Designing an antibody Fv against vitellogenin-1

The target is vitellogenin-1 (vit-1) from Caenorhabditis elegans: SVCKVQKNQIRTFDDVLYNTPLTTCYSLIAKDCSEEPTFAVLSKKTEKNSEEMIIKVIRGEQEIVAQLQNEEIRVKVDGKKILSEDYSAHQIERLGESDIVIELPEGEVRFDGYTIKTQLPSYSRKNQLCGLCGNNDDESTNEFYTSDNTETKDIEEFHRSYLLKNEECE

The starting Fv, numbered sequentially along each chain: VH: EVQLVQSGAEVKKPGSSVKVSCKASGGTFSNYAISWVRQAPGQGLEWMGVIIPIFGTANYAQKFQGRVTITADESTSTAYMELSSLRSEDTAVYYCARGKYRGSYFDYWGQGTLVTVSS VL: NFMLTQPHSVSESPGKTVTISCTRSSGSIASYYVQWYQQRPGSAPTTVIYEDNQRPSGVPDRFSGSIDSSSNSASLTISGLKTEDEADYYCQSYDSSTHYVVFGGGTKLTVL

In silico complex, binder last:
Amino acid sequence: SVCKVQKNQIRTFDDVLYNTPLTTCYSLIAKDCSEEPTFAVLSKKTEKNSEEMIIKVIRGEQEIVAQLQNEEIRVKVDGKKILSEDYSAHQIERLGESDIVIELPEGEVRFDGYTIKTQLPSYSRKNQLCGLCGNNDDESTNEFYTSDNTETKDIEEFHRSYLLKNEECE
Amino acid sequence: EVQLVQSGAEVKKPGSSVKVSCKASGGTFSNYAISWVRQAPGQGLEWMGVIIPIFGTANYAQKFQGRVTITADESTSTAYMELSSLRSEDTAVYYCARGKYRGSYFDYWGQGTLVTVSS
Amino acid sequence: NFMLTQPHSVSESPGKTVTISCTRSSGSIASYYVQWYQQRPGSAPTTVIYEDNQRPSGVPDRFSGSIDSSSNSASLTISGLKTEDEADYYCQSYDSSTHYVVFGGGTKLTVL
Repeated sequence: SVCKVQKNQIRTFDDVLYNTPLTTCYSLIAKDCSEEPTFAVLSKKTEKNSEEMIIKVIRGEQEIVAQLQNEEIRVKVDGKKILSEDYSAHQIERLGESDIVIELPEGEVRFDGYTIKTQLPSYSRKNQLCGLCGNNDDESTNEFYTSDNTETKDIEEFHRSYLLKNEECE
Repeated sequence: EVQLVQSGAEVKKPGSSVKVSCKASGGTFSNYAISWVRQAPGQGLEWMGVIIPIFGTANYAQKFQGRVTITADESTSTAYMELSSLRSEDTAVYYCARGKYRGSYFDYWGQGTLVTVSS
Repeated sequence: NFMLTQPHSVSESPGKTVTISCTRSSGSIASYYVQWYQQRPGSAPTTVIYEDNQRPSGVPDRFSGSIDSSSNSASLTISGLKTEDEADYYCQSYDSSTHYVVFGGGTKLTVL
């Protein structure tokens, strides 16, 4: 299953397409919400009216942040900028000058500055996925569960529940 | 502005446990790193562990592995540190501190919580 | 799994310059950023230098930080010493092998 985030739209793991204009605040895209989380994927816009994104992947004891700068992907691991020859030591693969794959415990995230593709096995989980990509349960109806696991039919409420507002973003 | 406000001082007996809270006001911790650092009287700073609340998993210094539990409640913007099997050498001021990522500097510190362990 | 070693104490007269060292025992000091904290008695620490040589807003420019790869050390330099600079100073870095934050032992600065 693949979740795609691009051009203010999300196509969920369950193939549901909706508009969600991301902001300069991080939003939770996909997370292992089991009792023992193994990964989280977050994203924000670089600027309010941009289609360009910054991605944050939390994986085990590592925090990976990537963004496009000057037409090249720049990657930081735990706040330290790393060079492309060191990517493989961090389970990151460079596919092109602006295109990378970040391994997850049971999948991968592909990112090029404008598109995020999170790919997970369709059978994946000890427990449930959560976030704007949905729960990957192969059902396309009534799949909007807020961050407190409350079912909603309101897309704005759903999106807002995964938005991480703070003093530095809008 | 962000402030980290910790729970009040505690006096505990050896063998018991203590749970100290750390609440963010004016901000949130969700995608920040929240560390706990202690300082025994007349001693230096000692890092105990860290949590990133949006992720939910904590990492502990080896010295405290098995005795410390660090948790976070995103809905109240509060982190907790619980230390069990207390001994007199655990008498210290316990600080929470926020950083933008693991290994970053701490941009905000709590005021500290004195925990006194005496019989 | 490394240690950061600081002198136990340093002293200097008002108006002069003092340098506090922070030496890493194994691995390169340049591998991760070094932070410096000031702590007055009874108070929480405050950041005076982050990311090797950056000052937070409100910290005077007479505080500076540097890295010396040849001695495998970081330094905090305080010029134009004032009596209000009398405090304990801690360096801090990160151990990627254990994922631990590491503090130096601390340096007591006395301004005579």

All structures and binding effects here are computed predictions, not experimental measurements.

The first design replaces V with I at heavy-chain position 50 and Y with W at light-chain position 100. The starting Fv, our initial reference, has no reliable placement on the target, so neither old residue has contacts to describe. When it comes to this pair, predicted binding stays just as poor. Slightly larger side chains in CDR-H2 and CDR-L3 leave the placement uncertain, and neither is kept.

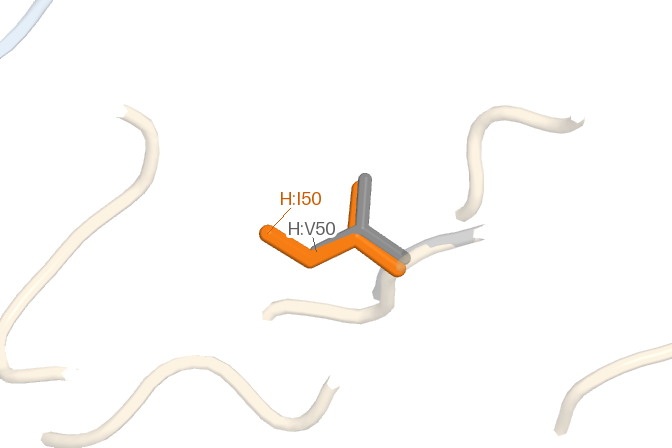
Heavy-chain V to I at position 50, with the old binder overlaid on the new pose, the old side chain gray and the new one orange; target residues, blue in close-ups, are too distant to appear. Each close-up shows one of several predicted models, with close polar atoms joined by dashes; the text goes by what most predictions agree on, which may be fewer bonds.

The next design pairs G to N at heavy-chain position 56, in CDR-H2, with Y to W at light-chain position 100. After these replacements, the predicted affinity is as low as before. No dependable interface emerges, and the reference stands.

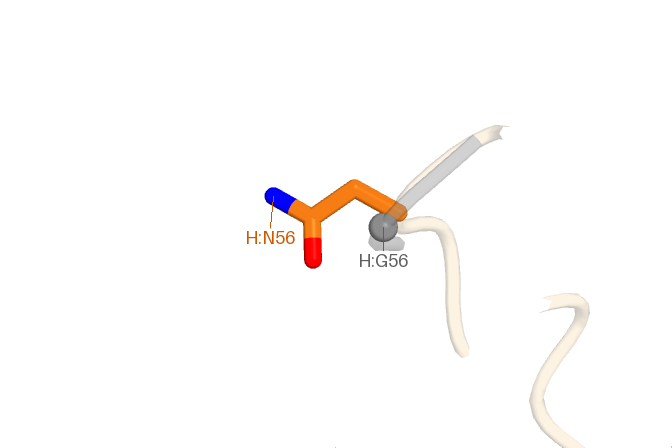
Heavy-chain G to N at position 56, overlaid on the new pose, with no target residue near enough to draw.

Another design stays within light-chain CDR-L3, with T to N at position 98 and Y to W at position 100. If tested, it is expected to fare as poorly as the reference. Its position on the target remains unsettled, and both replacements are dropped.

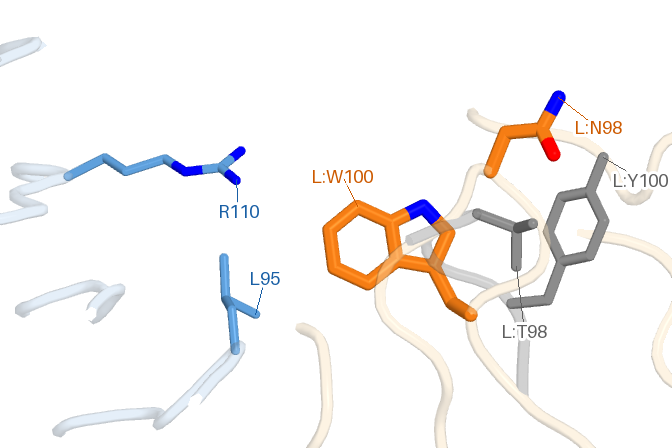
Light-chain T to N at position 98 and Y to W at position 100, overlaid on the new pose, with target L95 and R110.

Next comes G to D at heavy-chain position 99, in CDR-H3, again with Y to W at light-chain position 100. With this pair, modelled binding stays where it was. There is still no trustworthy pose to interpret, and the starting Fv remains the reference.

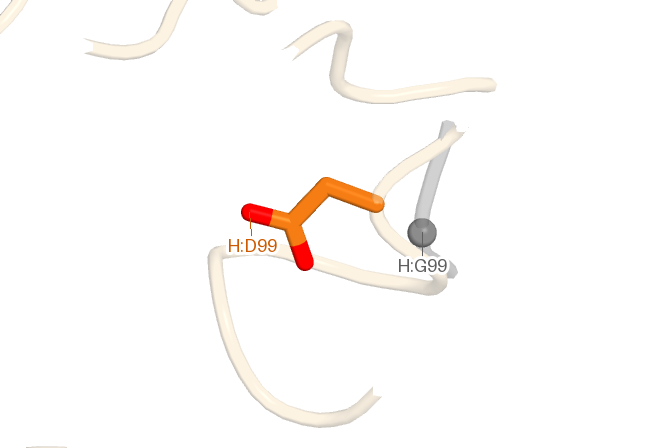
Heavy-chain G to D at position 99, overlaid on the new pose, with no target residue in range.

The following design makes three heavy-chain replacements: N to D at position 31 in CDR-H1, V to A at position 50, and Y to I at position 108 in CDR-H3. After these, the predicted affinity is far higher, and all three enter the new reference.

The Fv now has a defined pose. Heavy-chain D31 forms a salt bridge with target K56, hydrogen bonds to it through its own backbone, and rests against target L164. Pairing a carboxylate with a positive lysine plausibly helps anchor the loop. Heavy-chain A50 and I108 make no lasting target contact, but they could affect loop shape, so D31 cannot take sole credit.

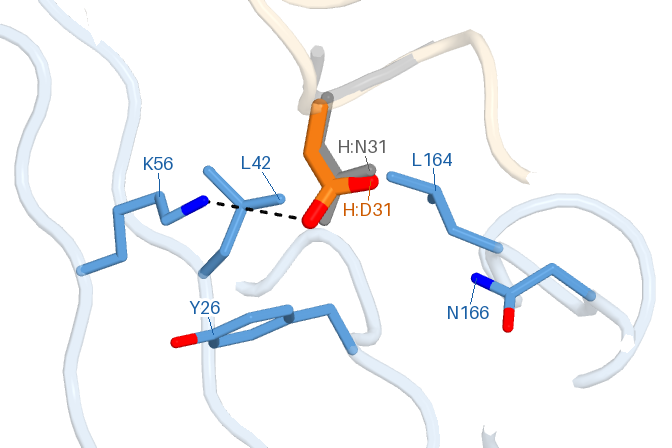
Heavy-chain N to D at position 31, with target Y26, L42, K56, L164 and N166.

The next design combines G to Y at heavy-chain position 26 with three light-chain replacements: Y to W at position 33, T to H at position 98 and H to Y at position 99. In the reference, heavy-chain G26 grazes target E167. Light-chain Y33 lies against target K80, light-chain T98 brushes target E61, and light-chain H99 hydrogen bonds to target D78 and the E61 backbone. If tested, this design is predicted to come out about level with the reference, so it is set aside.

Heavy-chain Y26 now leans on target N166 and E167, and light-chain W33 adds a hydrogen bond to the target G79 backbone. Light-chain positions 98 and 99, however, lose touch with the target. The gains and losses may cancel.

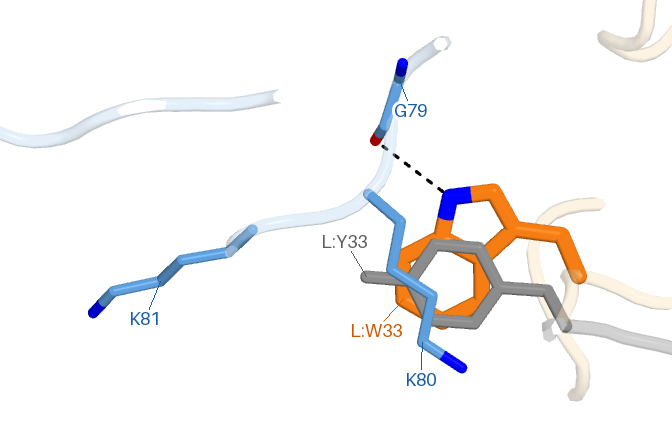
Light-chain Y to W at position 33, with target G79, K80 and K81.

Another design has heavy-chain F to M at position 55 and R to N at position 102, plus light-chain S to Y at position 31 and H to K at position 99. Heavy-chain F55 sits against target P37, T38, F39, I58 and G60, while heavy-chain R102 engages target E61 and E63. The light-chain S31 backbone bonds to target K80, and light-chain H99 meets target E61 and D78. When it comes to this set, predicted binding gets far worse, and the reference is unchanged.

Heavy-chain M55 keeps most of the old patch but loses target G60. Heavy-chain N102 still makes hydrogen bonds, now including one to target D78. Light-chain Y31 retains the backbone bond, while light-chain K99 only skims target E61. Nearby, heavy-chain D31 loses its backbone bond to target K56. Giving up an aromatic ring on a largely hydrophobic patch, or arginine's charge among acidic residues, could explain the drop, but no replacement is tested alone.

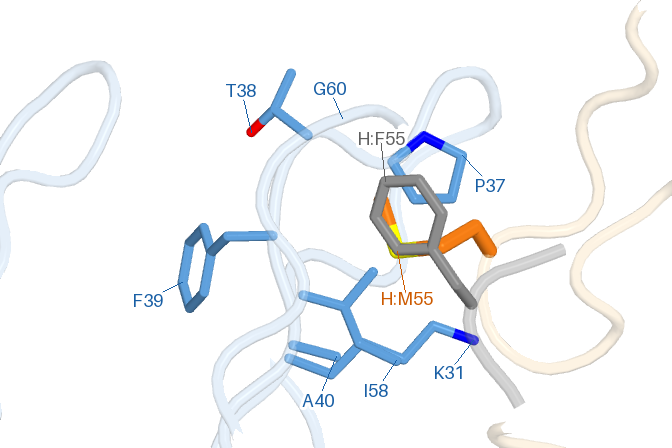
Heavy-chain F to M at position 55, with target residues including P37, T38, F39, I58 and G60.

Next are heavy-chain G to S at position 99 and Y to A at position 105, with light-chain Y to H at position 32 and Y to W at position 100. Of the old residues, only light-chain Y32 steadily touches the target, bonding to the D78 backbone and lying against K80. After these replacements, the computed affinity is higher, and all four carry forward.

Light-chain H32 makes the same contacts as the tyrosine, and the other three still make no steady ones. Elsewhere, heavy-chain Y101 settles against target E63, and heavy-chain R102 against target E63 and D78. The benefit may therefore be indirect, through a better-seated CDR-H3.

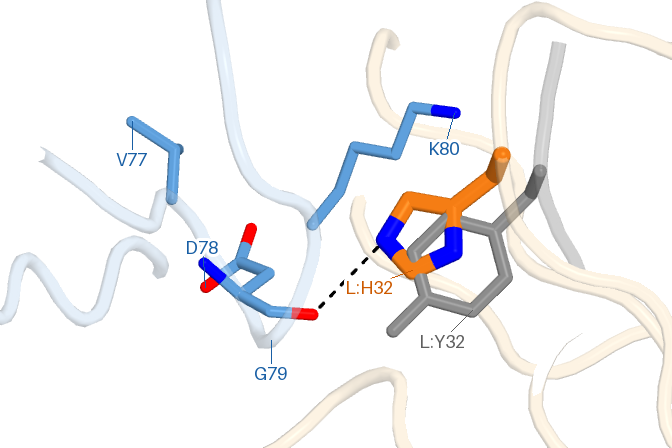
Light-chain Y to H at position 32, with target V77, D78, G79 and K80.

A single replacement follows, A to P at heavy-chain position 58, a CDR-H2 site with no persistent target contact. If tested, it is expected to come out roughly level with the reference, and it is not kept. The proline also stays clear of the target. Neighbouring heavy-chain T57 gains a hydrogen bond to the target P37 backbone while heavy-chain F55 loses one to target K31, which suggests an even trade.

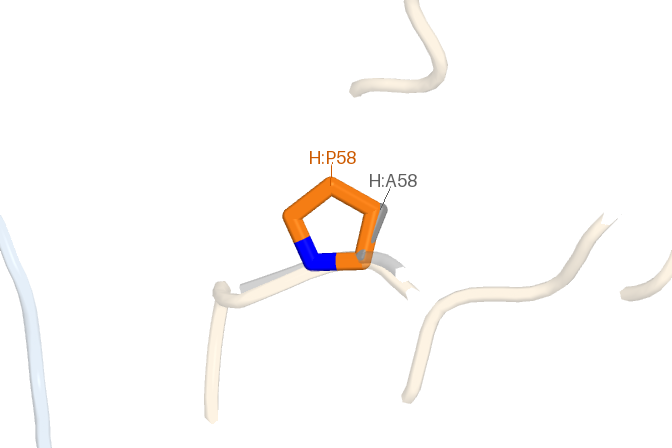
Heavy-chain A to P at position 58, with no target residue close enough to show.

The next design replaces H with G at light-chain position 99, where the histidine now rests on target E61 and Q62. With this replacement, predicted binding stays about where it was, and the reference keeps its histidine. Glycine hardly reaches target E61, but that glutamate gains a salt bridge from heavy-chain R102 and a hydrogen bond from heavy-chain N59. The histidine seems dispensable, perhaps because these neighbours compensate.

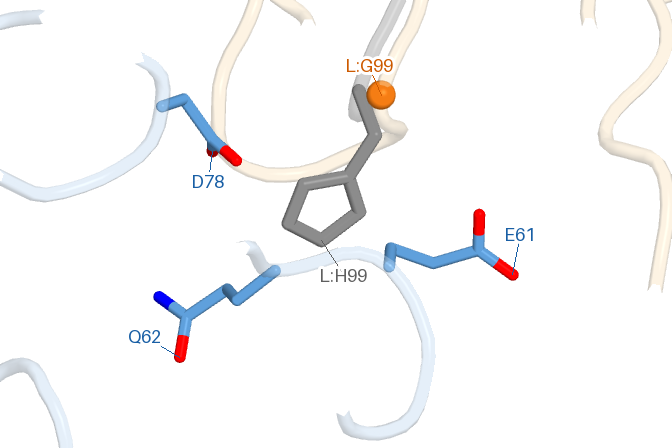
Light-chain H to G at position 99, with target E61, Q62 and D78.

A to P at heavy-chain position 58 returns, now with H to N at light-chain position 32. The alanine has no steady contact, while the histidine bonds to the target D78 backbone and lies along K80. After both replacements, the modelled affinity is about the same, and neither is retained. Light-chain N32 loses the bond and only grazes target K80. New hydrogen bonds to the target backbone from heavy-chain T57 and light-chain H99 may offset that.

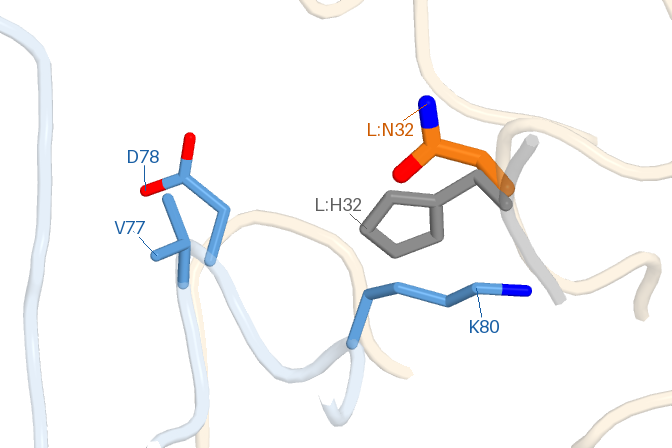
Light-chain H to N at position 32, with target V77, D78 and K80.

Another design has heavy-chain T to P at position 28 and I back to Y at position 108, plus W to V at light-chain position 100. Only heavy-chain T28 has a steady partner, target N166. If tested, this design is predicted to come out slightly ahead, and it becomes the reference.

Heavy-chain P28 touches both target N166 and E168, and the adjacent heavy-chain G27 backbone gains a hydrogen bond to target E167. Proline's rigidity may hold CDR-H1 against this loop. The other two new residues stay off the target, though they could contribute indirectly. The result also suggests that heavy-chain I108 is not essential.

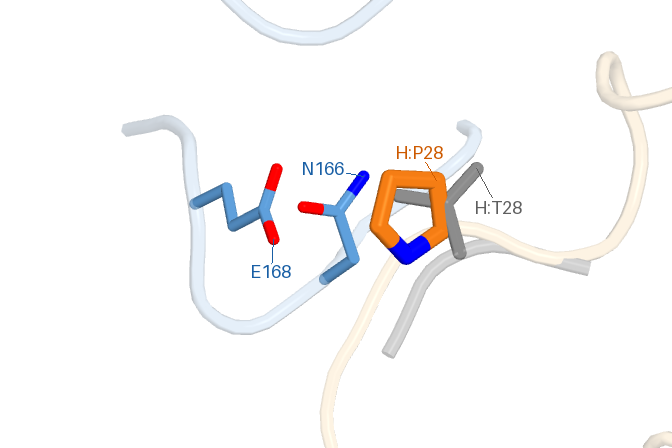
Heavy-chain T to P at position 28, with target N166 and E168.

Next come Y to N at heavy-chain position 101 and H to Q at light-chain position 32. The tyrosine covers target E63, V65 and G79, and the histidine meets target D78 and K80. When it comes to this pair, predicted binding hardly moves, and the reference holds. Heavy-chain N101 gives up target V65 but hydrogen bonds to target E63, light-chain Q32 just brushes target K80, and heavy-chain R102 loses its bonds to the target G60 and E61 backbone. The contacts do not clearly explain why this costs so little.

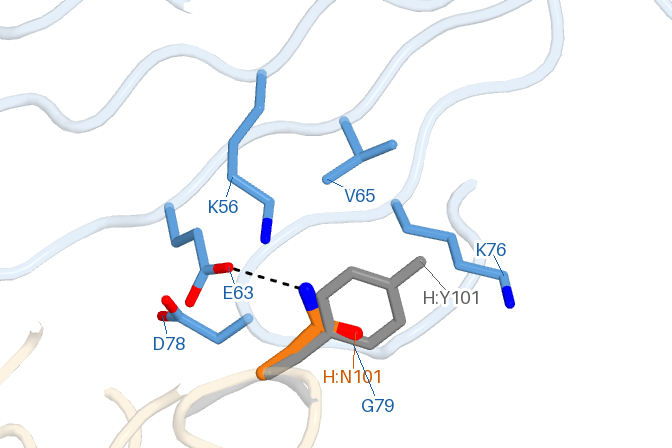
Heavy-chain Y to N at position 101, with target residues including E63, V65, D78 and G79.

A further design replaces N with Y at heavy-chain position 59, where the asparagine lightly touches target E61. After this replacement, the predicted affinity is about the same, so it is not adopted. The tyrosine finds no steady partner, suggesting that extra bulk has little to offer at this edge of the interface.

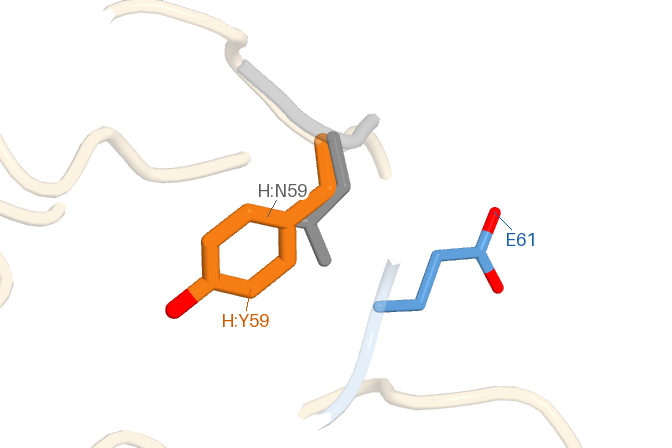
Heavy-chain N to Y at position 59, with target E61.

The best design overall is thus the reference that introduced heavy-chain P28. It also carries heavy-chain D31, A50, S99 and A105, and light-chain H32 and V100. Its interface is confidently modelled, and it is predicted to bind far better than the starting Fv.

Its sequence: VH: EVQLVQSGAEVKKPGSSVKVSCKASGGPFSDYAISWVRQAPGQGLEWMGAIIPIFGTANYAQKFQGRVTITADESTSTAYMELSSLRSEDTAVYYCARSKYRGSAFDYWGQGTLVTVSS VL: NFMLTQPHSVSESPGKTVTISCTRSSGSIASHYVQWYQQRPGSAPTTVIYEDNQRPSGVPDRFSGSIDSSSNSASLTISGLKTEDEADYYCQSYDSSTHVVVFGGGTKLTVL

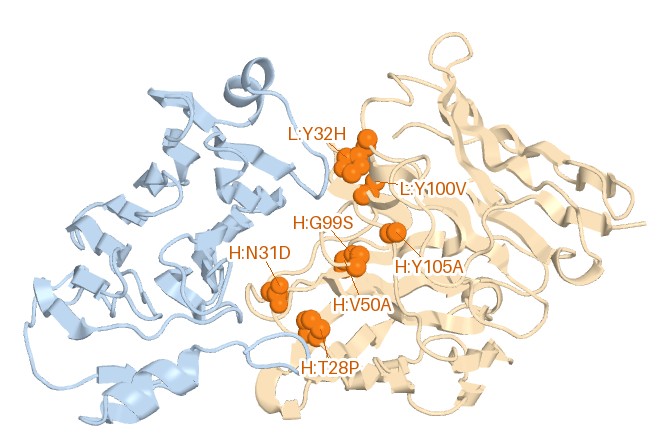
The whole final complex, with the target pale blue, the binder pale orange and side chains that differ from the start as orange spheres.

Against this target, the predictions favor an interface led by the heavy chain: an acidic residue at position 31 facing target K56, hydrophobic residues at 52 and 54 against target I58, L28 and L42, and probably an aromatic ring at 55 beside target P37 to F39. They also favor heavy-chain arginine at 102 among target E61, E63 and D78 and, more tentatively, proline at 28 against target N166 and E168. These preferences are inferred from modelled contacts and grouped replacements.

Light-chain H32, Y33 and Y94 add ring contacts around target D78 and K80. There is some latitude, since light-chain position 32 and heavy-chain position 101 tolerate amide side chains in the combinations tried, and light-chain position 99 tolerates glycine. Extra aromatic bulk at heavy-chain positions 26 and 59 brings no evident predicted gain. The main thing to avoid is giving up heavy-chain F55 and R102 together, as happens, alongside two light-chain replacements, in the design with the large predicted loss.